Mutational analysis of a minibinder against a halobacterial Hsp20 protein

The target is an Hsp20/alpha crystallin family protein from Halobacteria.

Target sequence, possibly a single domain: MRVPKQLRDGHTDDAVVRQTEAEDGSVITVDFGSDAADMAVDVVDDRVLVVMDDRQFEFELPAGASEVTANNGILTISE

Starting binder sequence: GPSSLSPEEIVAFLRRQARILEREFKEKKLARLLRFLARFFERTGDVRALARFFRRAWRIFKRRKISREVRRFIDETLRIIEEAAA

Structure prediction before any mutation:
């Protein structure tokens, strides 16, 4: 699973992006910080929609991803 | 069959509501949200996904200090979209 371009150099200039490899798949996390405590996230037609107070964007769901969640300012994409 | 909003009418409605938010209510962030939702719907045609995501996104902004009039305006906009999705 590859980190989407928009998460590397678009809407995440002030966010921490990490990818962790595990036996049952990889996980991408994007930490937008405590000021992004809530965000709205949904997946429609293999695209991820993200809305926060100060920004909104969408990107293509990475190949192999099975779950996208958001909690406490952290966006998580999992295989 | 019964009359319903066409996809073009839904897009136009969301864009009109965005203009009112920006011009009359001075709510640029909410106007930008509605324009984002209009672009999403224009691409997908999926009114149920539009309604679902609009409701989820609106929860974020409700936590802010927003006038009662703006809240009513957005609540009514969402109700119309949810009814179109029913």
């Amino acid at each position: 699973m590859r980190v989407p371009k928009q998460l590397r150099d678009g809407h995440t200039d002030d966010a921490v992006v990490r990818q962790t490899e595990a036996e049952d798949g990889s996980v991408i996390t994007v930490d937008f910080g405590s000021d992004a405590a809530d965000m709205a996230v949904d997946v429609v037609d293999d695209r991820v929609l993200v809305v926060m107070d100060d920004r909104q964007f969408e990107f293509e769901l990475p190949a192999g991803a099975s779950e996208v969640t958001a909690n406490n300012g952290i966006l998580t994409i999992s295989e | 069959g019964p009359s319903s909003l066409s996809p073009e009418e839904i897009v136009a409605f969301l864009r009109r509501q965005a203009r009112i938010l920006e011009r009359e209510f001075k709510e640029k962030k909410l106007a930008r949200l509605l324009r984002f939702l209009a672009r999403f719907f224009e691409r997908t045609g999926d009114v149920r996904a539009l309604a679902r995501f609009f409701r989820r996104a609106w929860r974020i902004f409700k936590r802010r200090k927003i006038s009662r009039e703006v809240r009513r305006f957005i609540d009514e906009t969402l109700r119309i979209i949810e009814e179109a999705a029913a």

All structures and binding effects are computational predictions rather than experimental measurements.

1. The predicted effect of K29W/R52D on binding is strongly detrimental, so the starting design remains the baseline, the best design so far and the parent of the next candidate. Binder Lys29 and Arg52 originally form salt bridges with target Asp53 and Asp42, whereas the candidate has no reliable binding mode. Tryptophan cannot supply the first charge, and aspartate probably repels target Asp42.

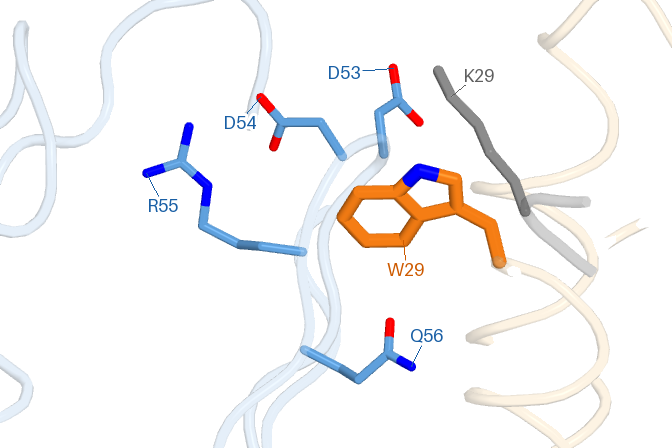
K29W near target Asp53 and Asp54, with the old side chain gray, the new one orange and target residues blue. These views use one predicted model apiece and draw its polar contacts as dashes; the discussion ignores those that don't recur across predictions.

2. If A57W/F61K is applied, binding is expected to fall. Binder Trp57 rests on target Val51 as alanine does, but Lys61 only grazes target Asp53, against which Phe61 packs. The salt bridge from binder Lys29 also disappears. A positive charge near an aspartate therefore need not pair with it.

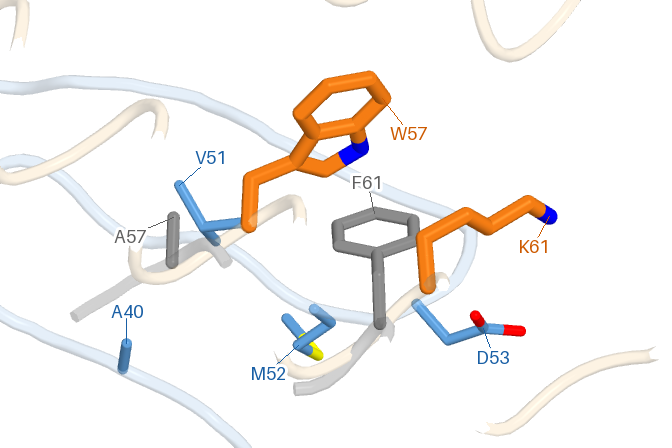
A57W/F61K beside target Val51 and Asp53.

3. Modelled binding after R32V/R52L/F53L/F61Y is much weaker, and the complex cannot be placed with confidence. In the baseline, binder Arg32 hydrogen-bonds to the backbone of target Asp54, Arg52 pairs with target Asp42, and Phe53 spans the target's strands. Replacing both arginines with nonpolar side chains is a plausible cause, though the aromatic changes may contribute.

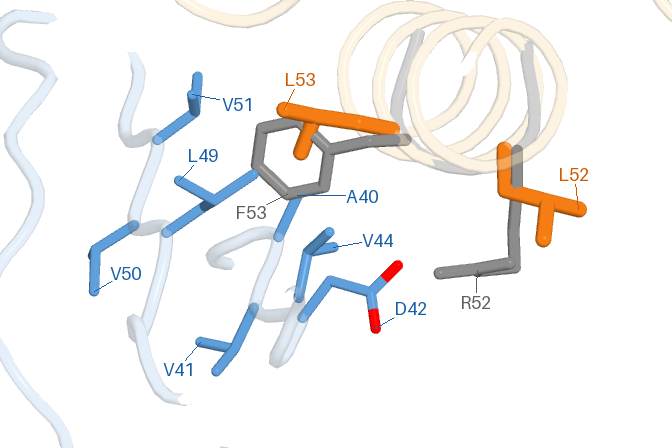
F53L and R52L, overlaid on the baseline pose, near target Asp42, Leu49 and Val51.

4. Incorporating R32H/F36M/R64H is predicted to reduce affinity. Binder His32 loses the hydrogen bond to target Asp54, Met36 loses target Val51, and His64 meets target Asp53 through a hydrogen bond instead of a salt bridge. Histidine, being shorter and mostly neutral, may be a poor substitute for arginine at this acidic loop.

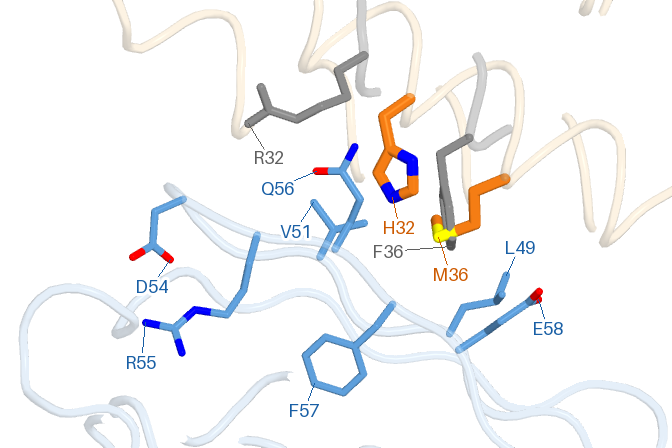
F36M and R32H near target Val51, Asp54, Gln56 and Phe57.

5. Once R43F/F53L/I60A/R64H is introduced, the design becomes a far weaker predicted binder, with no dependable pose. The mutations remove the arginines that pair with target Glu58 and Asp53, and shrink two side chains covering target Ala40 and Val51. Charge pairing and packing probably both suffer.

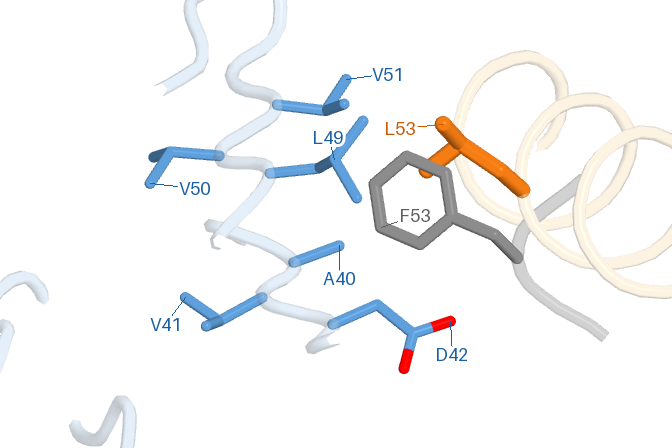
F53L near target Ala40, Asp42, Leu49 and Val51.

6. With K29F/F36N, the candidate is predicted to rank far below the baseline, and its placement is uncertain. Binder Phe36 normally lies against target Val51, Gln56 and Phe57, a strand surface that a small, polar asparagine is unlikely to cover well. Binder position 29 also gives up its charge.

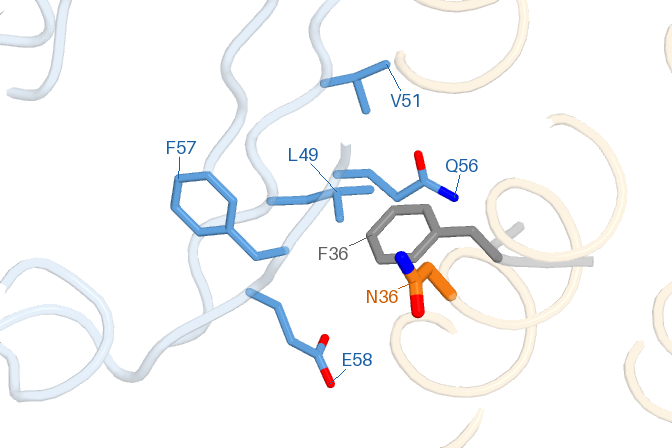
F36N beside target Val51, Gln56 and Phe57.

7. The computed effect of L33A/F36H/F53Y is highly unfavorable, and no convincing complex emerges. All three original binder residues touch target Val51, so smaller or more polar replacements may weaken the hydrophobic center of the interface.

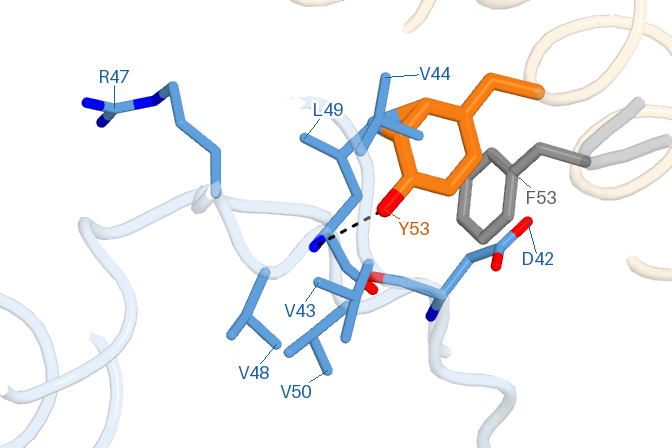
F53Y with target Asp42, Val44 and Leu49.

8. If R43H/F53Y is applied, predicted binding goes down and the pose becomes unreliable. Binder Arg43 sits near the like charge of target Arg47 but pairs with target Glu58, so histidine probably removes an attraction along with a repulsion. Binder Tyr53 adds a hydroxyl that may be costly to bury.

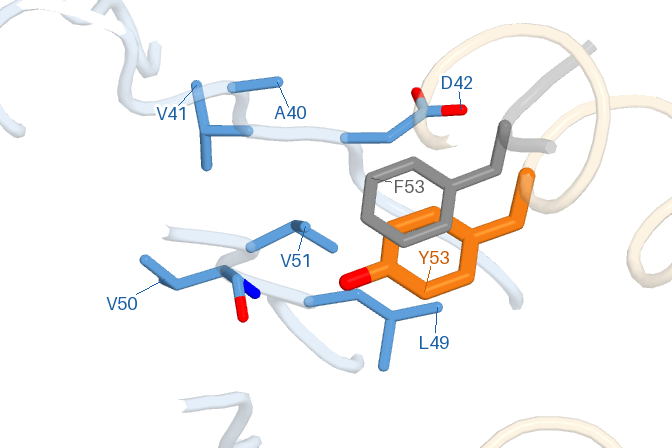
F53Y near target Ala40, Leu49 and Val51.

9. Binding after F53I/I60V/R63K is predicted to be stronger, and this candidate becomes the baseline. Along the binder's third helix, Ile53 keeps only target Asp42 among the phenylalanine's partners, Val60 exchanges target Val51 for Met52, and Lys63 preserves the salt bridge to target Asp38. Smaller side chains may seat the helix better, but the contacts do not clearly explain the gain.

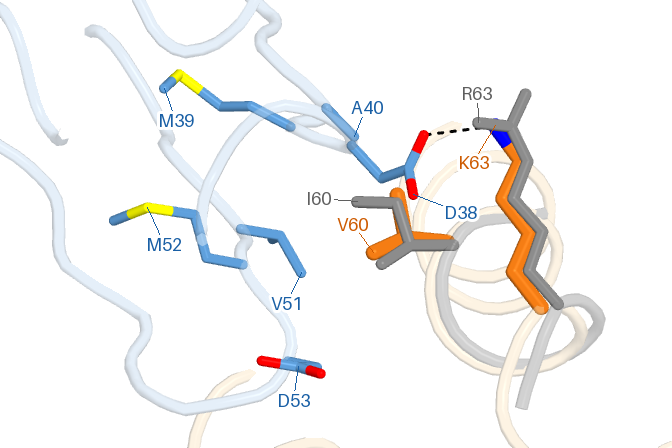
I60V and R63K beside target Asp38, Met39, Ala40 and Met52.

10. Incorporating L33I/R52P/V60P is expected to reduce affinity sharply, leaving no well-defined complex. Both prolines fall in the binder's third helix and probably distort it, while removing the charge facing target Asp42 and altering the packing on target Asp38 to Ala40.

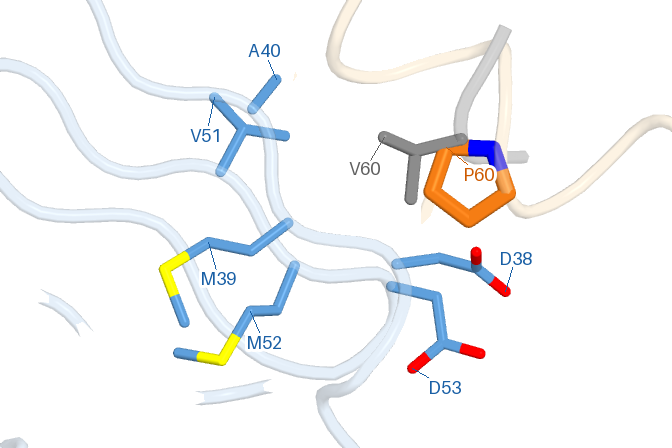
V60P, overlaid on the baseline pose, near target Asp38, Met39 and Ala40.

11. Once K29T/R52K/V60I/K63Q is introduced, the design is modelled as a much weaker binder without a settled orientation. Binder Gln63 cannot form a salt bridge with target Asp38, and Lys52 may engage target Asp42 less well than arginine. Binder Ile60 restores a starting residue, but its share cannot be separated.

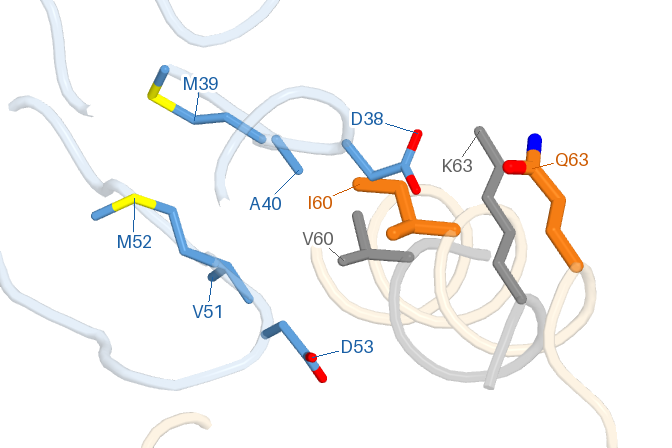
V60I and K63Q near target Asp38 and Ala40.

12. With F36M/F40G, predicted binding ranks far below the baseline, and no trustworthy pose is found. In the binder's second helix, Phe36 and Phe40 together cover target Val44, Leu49, Gln56 and Phe57. Glycine probably leaves a gap there and destabilizes the helix.

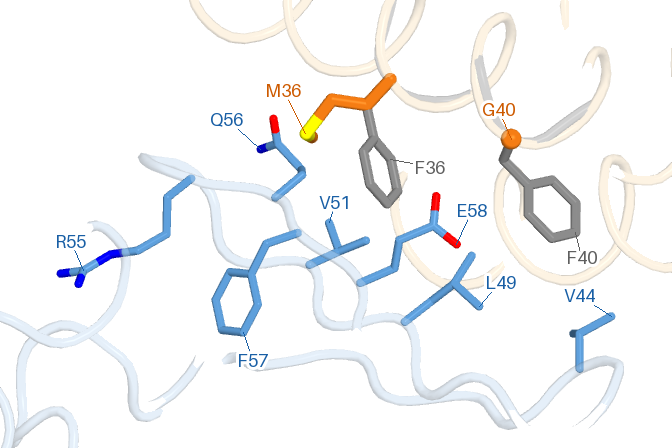
F36M/F40G, overlaid on the baseline pose, near target Val44, Leu49 and Phe57.

13. The modelled effect of L33V/R43V/R52E/R56L is severely detrimental, with the interface left unresolved. Binder Arg52 and Arg56 both pair with target Asp42 in the baseline, and Arg56 also hydrogen-bonds to the backbone of target Val41. Leucine can do neither, glutamate probably repels the aspartate, and binder Val43 offers target Glu58 no charge.

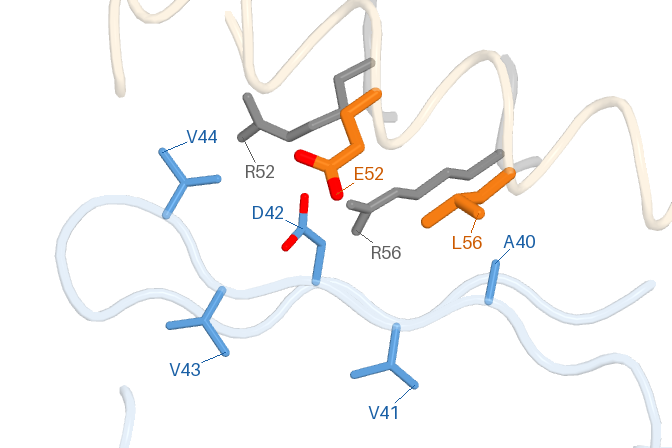
R56L and R52E beside target Val41 and Asp42.

14. If R32F/F36Y/T44N/I53M is applied, binding is expected to drop steeply. Binder Phe32 lacks the side-chain donors that arginine offers the backbone of target Asp54. Without a reliable pose, however, this cannot be distinguished from the changes facing the target's strands.

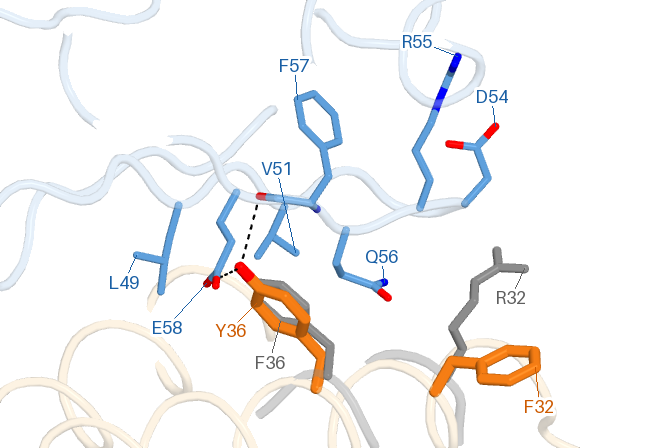
F36Y and R32F near target Asp54, Gln56 and Phe57.

15. Computed binding after K29R/R56K is stronger, and both mutations are carried forward. Where binder Lys29 only brushes the acidic loop, Arg29 forms a salt bridge with target Asp53 and lies against Asp54. Binder Lys56 retains the bonds to target Val41 and Asp42. Arginine's longer reach at position 29 is a plausible explanation, although neither mutation is tested alone.

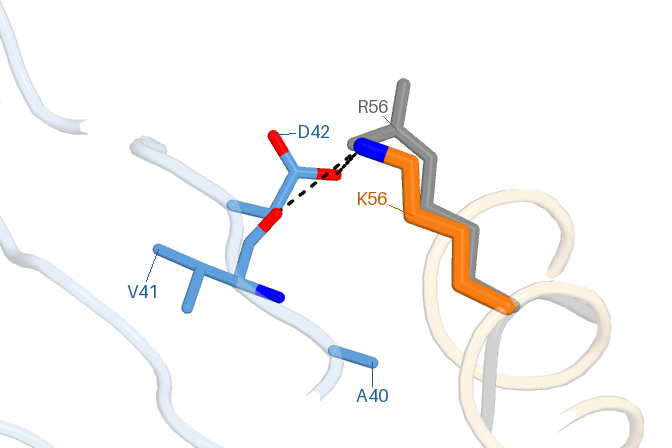
R56K beside target Ala40, Val41 and Asp42.

16. Incorporating F25Y/K28E/F40I/A86Q is predicted to boost affinity, giving a new baseline. Binder Ile40 keeps target Leu49 but releases target Val44, which binder Thr44 now contacts, and binder Arg52 adds packing against target Asp42. The compact isoleucine may let neighboring residues settle closer. The other three positions make no persistent target contact, so any contribution is presumably indirect.

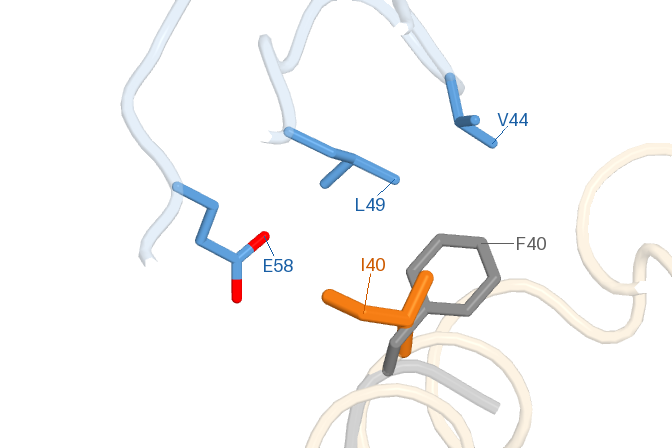
F40I near target Val44, Leu49 and Glu58.

17. Once F36Y/A49I/F61H/K63N is introduced, the design becomes a weaker predicted binder. Binder Tyr36 gains a hydrogen bond to target Glu58 but leaves Phe57, and binder Asn63 loses the salt bridge to target Asp38. Binder Ile49 and His61 keep their partners, while Leu33 and Thr44 lose theirs. The new hydrogen bond apparently does not repay these losses.

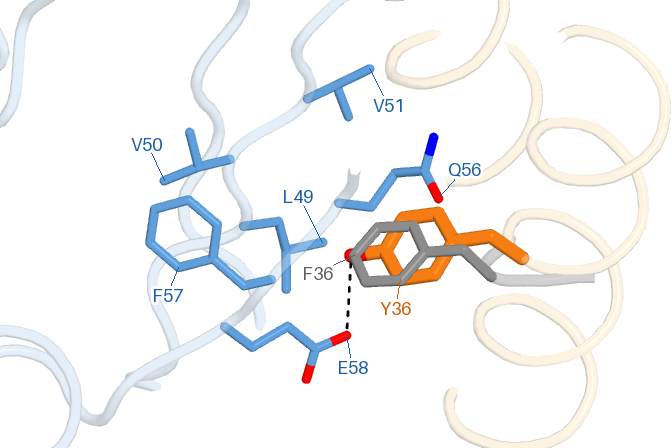
F36Y beside target Gln56, Phe57 and Glu58.

18. With F36Y/R52L/F61L, the candidate is computed to rank far below the baseline. The binder shifts: its Leu52 loses target Asp42, Leu61 moves from target Asp53 to Val51, and Tyr36 moves onto target Leu49 and Glu58. Binder Arg29 trades its salt bridge for backbone hydrogen bonds. The shift is consistent with binder Arg52 acting as an anchor.

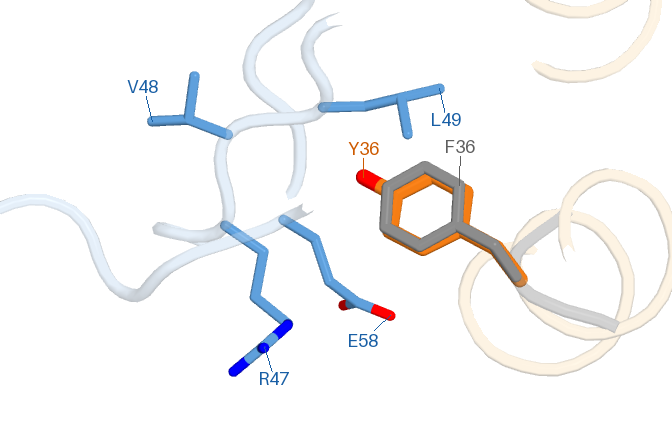
F36Y near target Leu49 and Glu58, with the baseline binder overlaid on the new pose.

The best design is candidate 16, which carries F25Y/K28E/K29R/F40I/F53I/R56K/I60V/R63K/A86Q and is predicted to bind far better than the starting design.

Final sequence: GPSSLSPEEIVAFLRRQARILEREYKEERLARLLRFLARIFERTGDVRALARIFRKAWRVFKKRKISREVRRFIDETLRIIEEAAQ

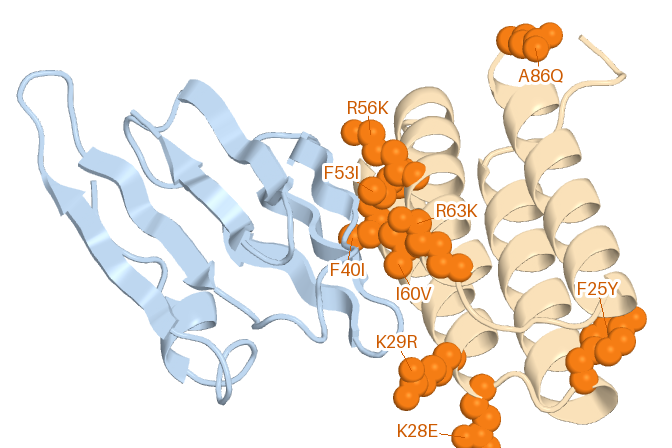
The final complex, with the target pale blue, the binder pale orange and side chains that differ from the start as orange spheres.

The predictions favor a binder that covers the target's hydrophobic strands and meets the surrounding acidic residues with positive charges. Binder Arg52 and Lys56 pair with target Asp42, Arg29 and Arg64 with target Asp53, Lys63 with target Asp38, and Arg43 with target Glu58, while binder Arg32 bonds to the backbone of target Asp54. Lysine serves at binder positions 56 and 63, whereas every candidate replacing Arg52, even with lysine, fares far worse.

For packing, the predictions favor binder Phe36 against target Gln56 and Phe57, and binder Phe61 against target Asp53. Aliphatic side chains suffice elsewhere: in the final model, binder Leu33, Ile40, Ile53 and Val60 together cover target Ala40, Leu49 and Val51. Changes to avoid include neutralizing or reversing the paired charges, making the hydrophobic center more polar, and placing proline or glycine in the contacting helices. Because every candidate combines mutations, these preferences for individual positions remain inferences.